Mutating a minibinder against a halobacterial ferredoxin

The starting design is an 89-residue minibinder that rests its second and third helices, with the adjoining loops, against ferredoxin from Halobacteria. All structures and binding effects described here are predicted by computation, and none has been measured.

Target sequence: MEFLDYEAIADRGWDLEDADLFAKAADADLAPADHGRLLVEPDESLLEAAENRGFSWPFSCRGGACANCAVYLVEGELSQPANHILSEEHAERGFRLSCNGYPLSEELKVVFNVKHLPELDELRLPPGPFRRAASE

Starting binder sequence: PSHMPRFSEEELERRAEEMRRRYEELNRKHGGKYDPEMVEDLVEMIKFINKHVRLTREEFREVFRNQFRNYGVKDPDEAIDVLIDIFFN

Structure prediction before any mutation:
């Protein structure tokens, strides 16, 4: 899986739907946590794969009931056995949940950290003070 | 019911108050395992679910099993059964 942090896109005034998005990211000399590649094992969700390789991607419920872990799928295919919050329209536009997304293709290109996009408005579950303390 | 009902705000708050009482008992029974601040986070999560999603009993169980794992709470089935009883019956 090749990944890109949405914050890096926003900071540069790029557009999520730019056809050359990952090419531009490769030329921008981004930090390894913002742009890179990682292997997703068959039994890992995208979120688990990122965490197992030392990355810190956004999440909250881990159960498909909120959009905090949302990613934008640029290339490839994912299964989502537990998606309770994203509509068919969200999926058609490319949104997926990393906490319950499993690869169906050998190649994936995803933009993570997209939870604040207007398309996902009101679908976020903010962590309460206890959730932050418990997750550390 | 097979899915969690869409409660009015008033009904949801009544059920959240029952949840607080029953979790207070569980917290005493299990030596502080269910901290009141954690309970308020779960209430906020339930309010979010009521507003945005339609979950079956089994989907609801899985969501909260994952959330208790995230809190570091082991053996949460008794606590999850309380939620099912309050919000599905």
């Amino acid at each position: 899986m090749e990944f890109l942090d949405y914050e890096a896109i926003a900071d540069r005034g790029w557009d999520l739907e730019d056809a050359d998005l990952f090419a531009k990211a490769a030329d921008a000399d981004l930090a390894p946590a913002d742009h890179g590649r990682l292997l997703v094992e068959p039994d890992e969700s995208l979120l688990e794969a990122a965490e197992n390789r030392g990355f810190s991607w956004p999440f909250s419920c881990r159960g498909g009931a909120c959009a905090n872990c949302a990613v934008y799928l640029v290339e490839g295919e994912l299964s989502q056995p537990a998606n309770h919050i994203l509509s068919e329209e969200h999926a058609e536009r490319g949104f997926r949940l990393s906490c319950n997304g499993y690869p169906l293709s050998e190649e994936l290109k995803v933009v993570f950290n997209v939870k604040h996009l207007p398309e996902l408005d009101e679908l976020r579950l903010p962590p309460g003070p206890f959730r932050r303390a418990a997750s550390e | 019911p097979s899915h969690m009902p869409r409660f009015s705000e008033e009904e949801l708050e009544r059920r959240a108050e029952e949840m607080r009482r029953r979790y207070e008992e569980l917290n005493r029974k299990h030596g502080g395992k269910y901290d009141p601040e954690m309970v308020e986070d779960l209430v906020e999560m339930i309010k979010f679910i009521n507003k945005h999603v339609r979950l079956t009993r089994e989907e609801f169980r899985e969501v909260f099993r994952n959330q208790f794992r995230n809190y570091g709470v082991k053996d949460p089935d008794e606590a999850i059964d309380v939620l099912i009883d309050i919000f599905f019956n």

At one end of the interface, binder residues D35, E37, M38 and Y71 gather around target F130, and binder D41 forms a salt bridge with target R131. In the middle, binder M45 and F48 lie against a patch that includes target C61, C66 and L125. At the other end, binder V53, L55 and E59 meet target H84. Each round mutates the best design so far, called the reference, and mutations are always in the binder.

Round 1 makes V53->E, which is predicted to weaken binding. The valine sits in a loop against target H84 and I85, and with glutamate the binder cannot be placed reliably. A charge beside the nonpolar isoleucine is probably costly, and V53 stays.

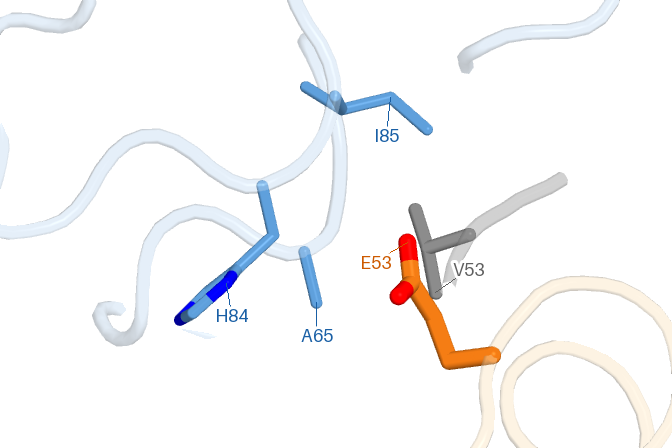
V53->E is shown with the old side chain in gray, the new one in orange, and target A65, H84 and I85 in blue. Each close-up shows one of several predicted models, with close polar atoms joined by dashes; a bond that most other predictions lack is treated as absent in the text.

In round 2, M45->F is computed to be favorable. This helix 2 position keeps its contacts with target C61 and L125 and adds A65, while binder N70 gains hydrogen bonds to the backbone of target S60 and C61. A broad, rigid ring may fill the space better than flexible methionine. F45 enters the reference.

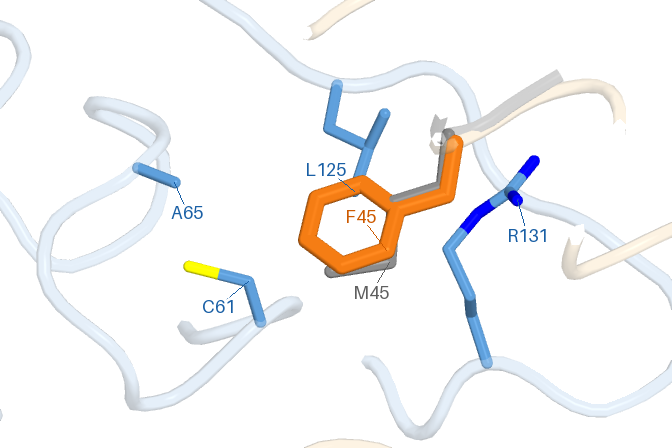
M45->F is shown with target C61, A65, L125 and R131.

Round 3 combines D41->R, F48->M and Y71->F, and is predicted to weaken binding greatly. In the reference, D41 pairs with target R131, F48 covers the central patch, and Y71 on helix 3 touches target F130. The variant has no dependable bound arrangement and is dropped. Repulsion between arginines is a plausible cause, but the mutations are not tested separately here.

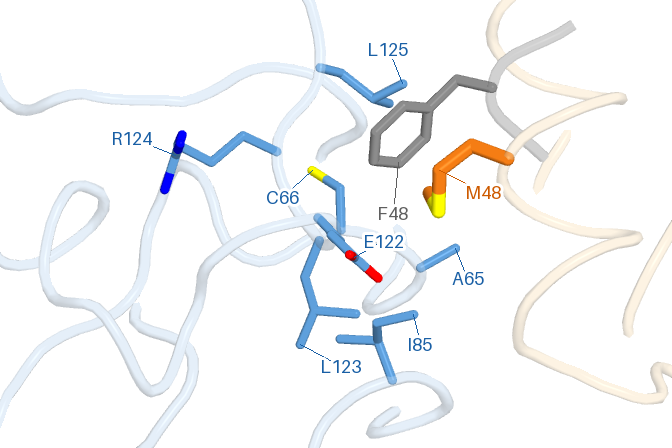
F48->M is shown with target A65, C66, I85 and E122 through L125.

Round 4 tries E59->R, computed to be strongly unfavorable. The glutamate on helix 3 rests against target H84, and with arginine the model finds no convincing placement for the binder. A long, positive side chain may fit poorly there, though no new contacts are available to confirm this. E59 is retained.

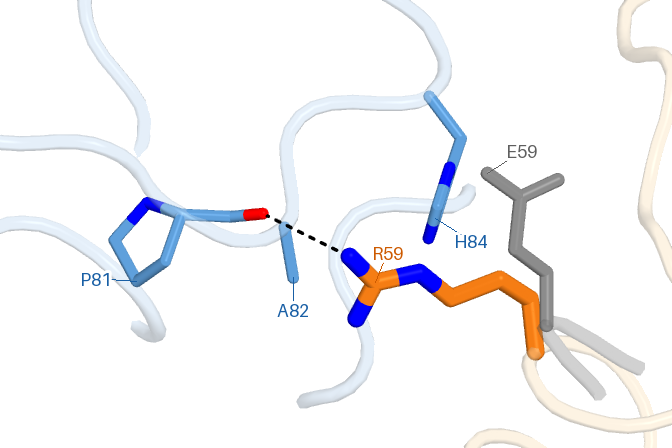
E59->R appears near target P81, A82 and H84.

The mutation in round 5, F48->H, is predicted to strengthen binding. Histidine on helix 2 still lies against target C66, I85, L123 and L125. It gives up target R124 but forms hydrogen bonds to the backbone of A65 and L123, and binder H52 now touches L123 too. The likely lesson is that a largely nonpolar patch can also expose backbone groups, which a polar ring can engage. H48 is carried forward.

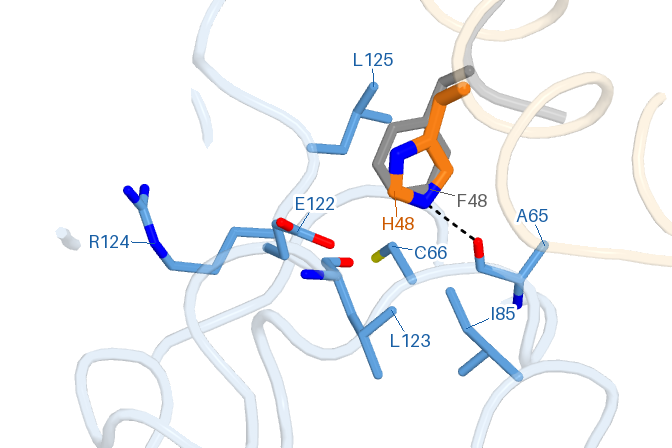
F48->H is drawn among target A65, C66, I85 and E122 through L125.

Round 6 introduces G32->E, which is computed to be unfavorable. Neither residue at this loop position makes lasting contact with the target, so contacts do not explain the result. The loop may need a backbone shape that glycine adopts more easily. The reference is unchanged.

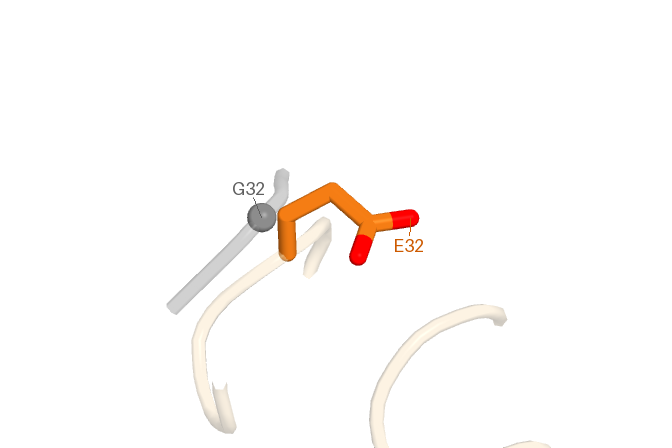
G32->E is shown with no target residue near enough to draw.

In round 7, E44->S is predicted to leave binding about the same. Both side chains only graze target L125 from helix 2, which suggests that the glutamate contributes little. The serine is not adopted.

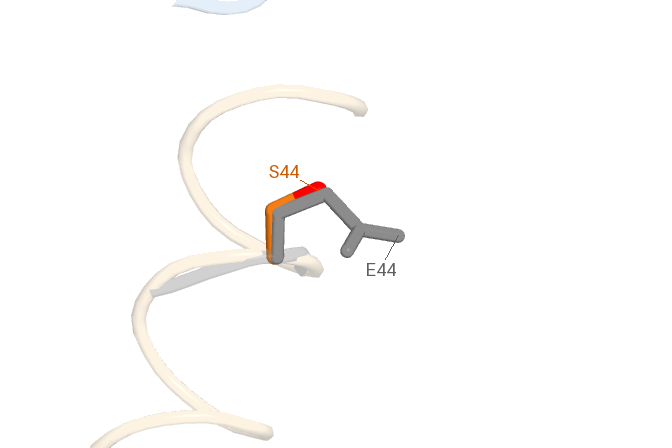
E44->S is shown with no target residue in drawing range.

Round 8 pairs E44->L with Q67->E, and the pair is computed to be favorable. L44 only brushes target L125, G128 and P129. On helix 3, position 67 trades faint contact with target S60 and C61 for a salt bridge to R131, which also gains a hydrogen bond with binder Y71. The new charge pair is an appealing explanation, but neither mutation is tested alone. Both join the reference.

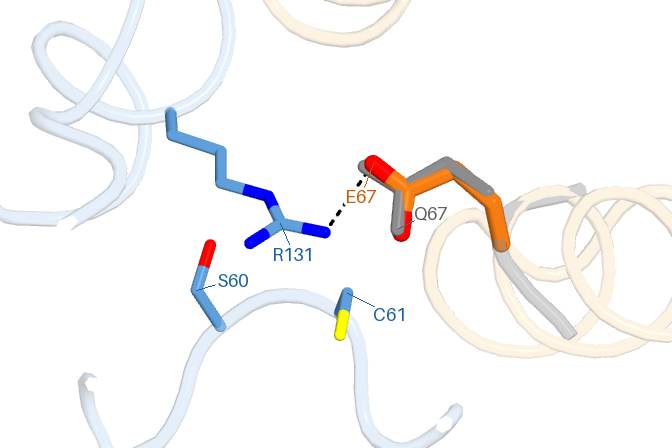
Q67->E is shown with target S60, C61 and R131.

Round 9 makes M38->R, predicted to weaken binding greatly. Methionine on helix 2 lies against target F130, whereas arginine hardly reaches it. Binder D35 also loses F130, and binder H48 loses both target I85 and its hydrogen bond to the L123 backbone. Replacing a nonpolar partner of the ring with a charged one seems to disturb even distant contacts. M38 stays.

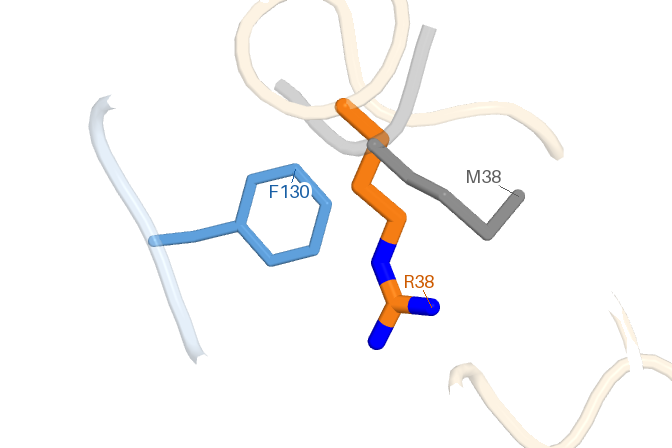
M38->R appears beside target F130.

Round 10 brings together E40->V, V53->A and E59->M, and is computed to be roughly neutral. Position 40 on helix 2 still touches target P129, and position 59 still touches H84. The shorter A53 keeps target H84 but loses A65 and I85. Binder H48 also loses I85, and binder Y71 its hydrogen bond to target R131. Unless the effects cancel, neither valine at 53 nor a negative charge at 59 appears essential. The reference stands.

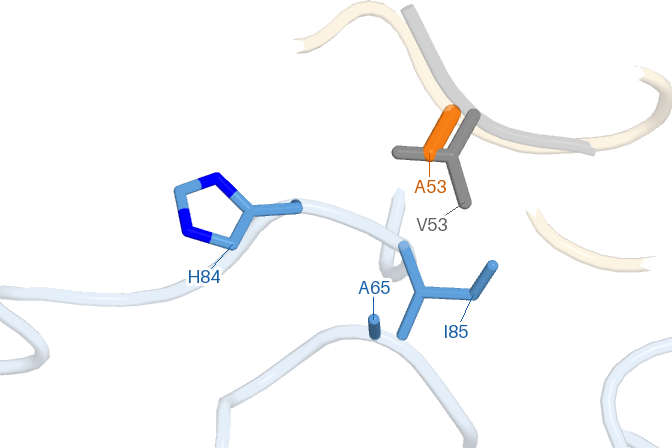
V53->A is drawn with target A65, H84 and I85.

In round 11, H52->V, L55->S and E67->M are together computed to be strongly unfavorable. H52 on helix 2 touches target I85, E122 and L123 and hydrogen bonds to the E122 backbone, loop residue L55 meets target H84, and E67 pairs with target R131. With all three replaced, no reliable complex emerges, so the loss cannot be assigned to any one. The set is discarded.

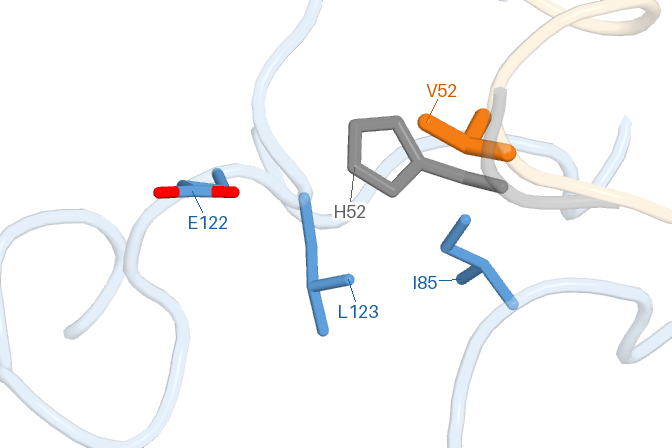
H52->V is shown with target I85, E122 and L123.

Round 12 tests F45->I with E67->Q, a pair predicted to weaken binding sharply. Isoleucine keeps target L125 but loses C61 and A65, while glutamine exchanges the R131 salt bridge for slight contact with target S60 and C61. Binder V63 gains target G63, but binder H48 loses I85, and binder D41 and N70 lose hydrogen bonds to the backbone of target R131 and C61, respectively. Reduced packing and lost charge may both contribute. Neither mutation is kept.

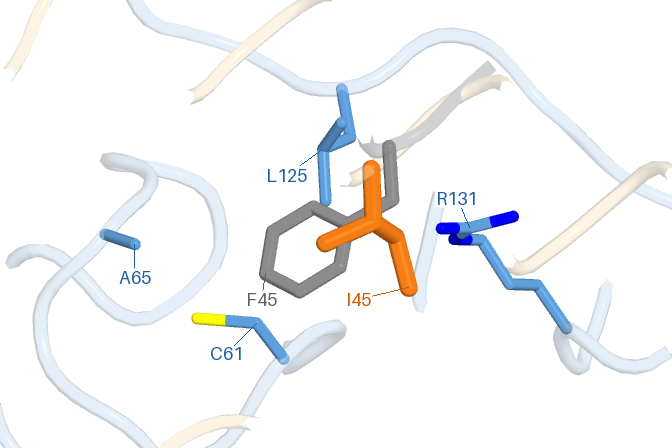
F45->I appears with target C61, A65, L125 and R131.

Round 13 makes Y71->F alone, with little predicted change in binding. The ring still rests on target F130 and R131, although the hydrogen bond to R131 goes with the hydroxyl. That bond seems dispensable, which points toward the other mutations in round 3, though the reference has changed since then. Y71 remains.

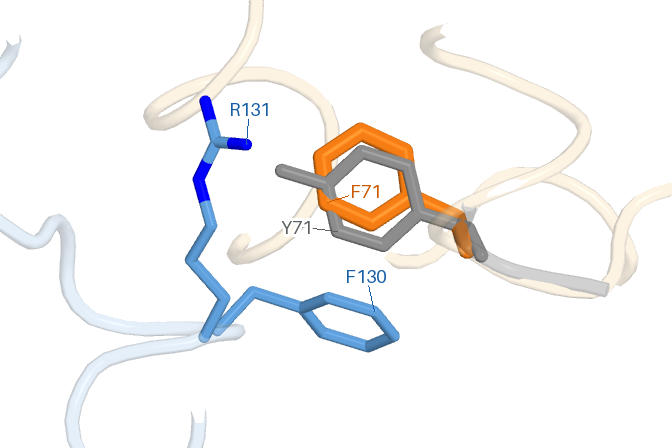
Y71->F is drawn beside target F130 and R131.

In round 14, D41->G is computed to be unfavorable. In this reference, the aspartate on helix 2 contacts target G128 and F130 and hydrogen bonds to the backbone of F130 and R131. Glycine only skims those last two residues. Binder D35 and M38 also lose F130, and binder H48 loses I85. The aspartate probably anchors this target segment, and glycine may loosen the helix as well. D41 is kept.

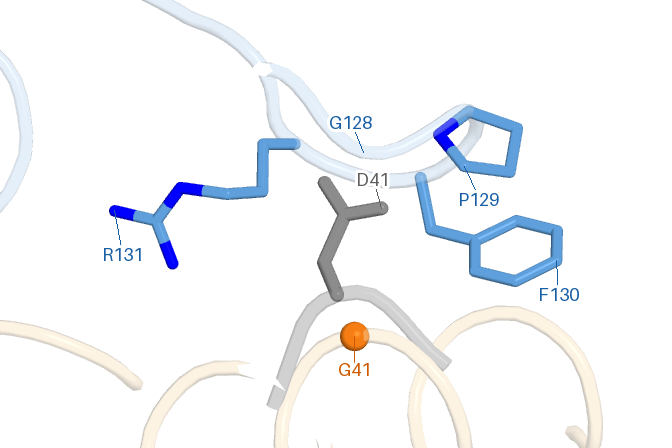
D41->G is shown with target G128, P129, F130 and R131.

Round 15 combines D35->N, H48->N and H52->F, and is predicted to weaken binding greatly. Loop residue D35 touches target F130 in the reference, and the two histidines hydrogen bond to the target backbone at A65, L123 and E122. The variant cannot be positioned with confidence and is set aside. Losing rings that both pack and hydrogen bond may be responsible, but the individual effects are unknown.

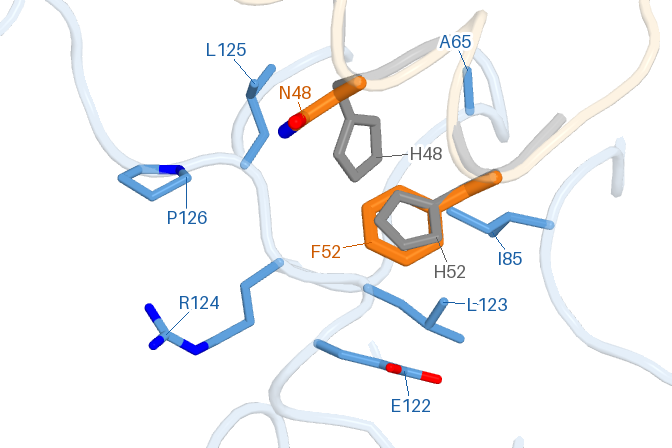
H48->N and H52->F are laid onto the earlier design's pose, with target A65, I85 and E122 through P126.

Round 16 introduces E37->Q, F64->W and P76->A, which together are predicted to strengthen binding. Position 37 on helix 2 touches target P129 and F130 as before. Position 64 on helix 3 and position 76 in a loop have no persistent target contact before or after, and binder H48 loses target I85 and its hydrogen bond to L123. The contacts do not explain the gain, which might arise within the binder's own fold. All three are carried forward.

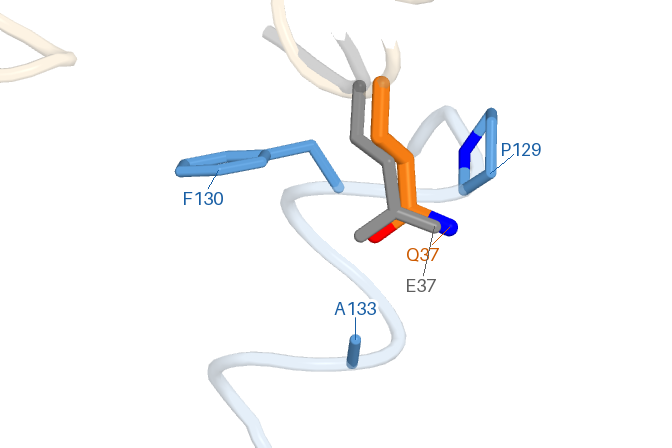
E37->Q appears with target P129, F130 and A133.

The best design is the product of round 16, predicted to bind far more strongly than the start. It carries E37->Q, E44->L, M45->F, F48->H, F64->W, Q67->E and P76->A.

Final binder sequence: PSHMPRFSEEELERRAEEMRRRYEELNRKHGGKYDPQMVEDLVLFIKHINKHVRLTREEFREVWRNEFRNYGVKDADEAIDVLIDIFFN

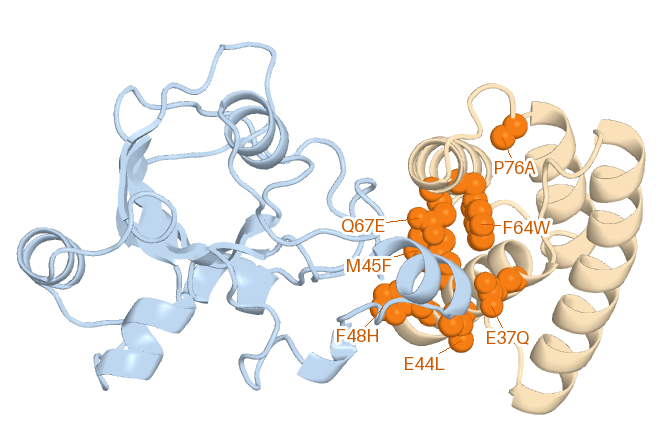
The final complex is shown with the target in pale blue, the binder in pale orange, and side chains that differ from the start as orange spheres.

For this target, the predictions favor rings at the center of the interface: phenylalanine at binder position 45 against target C61, A65 and L125, and histidine at 48, where it can both pack and hydrogen bond to the backbone. Binder H52 and N70 supply further backbone hydrogen bonds. Around target F130 and R131, the predictions favor nonpolar methionine at 38, aspartate at 41 and probably glutamate at 67, with either tyrosine or phenylalanine at 71. Near target H84 and I85, they favor a small nonpolar residue at 53. They argue against arginine at 38 or 59, glutamate at 32 or 53, and glycine at 41.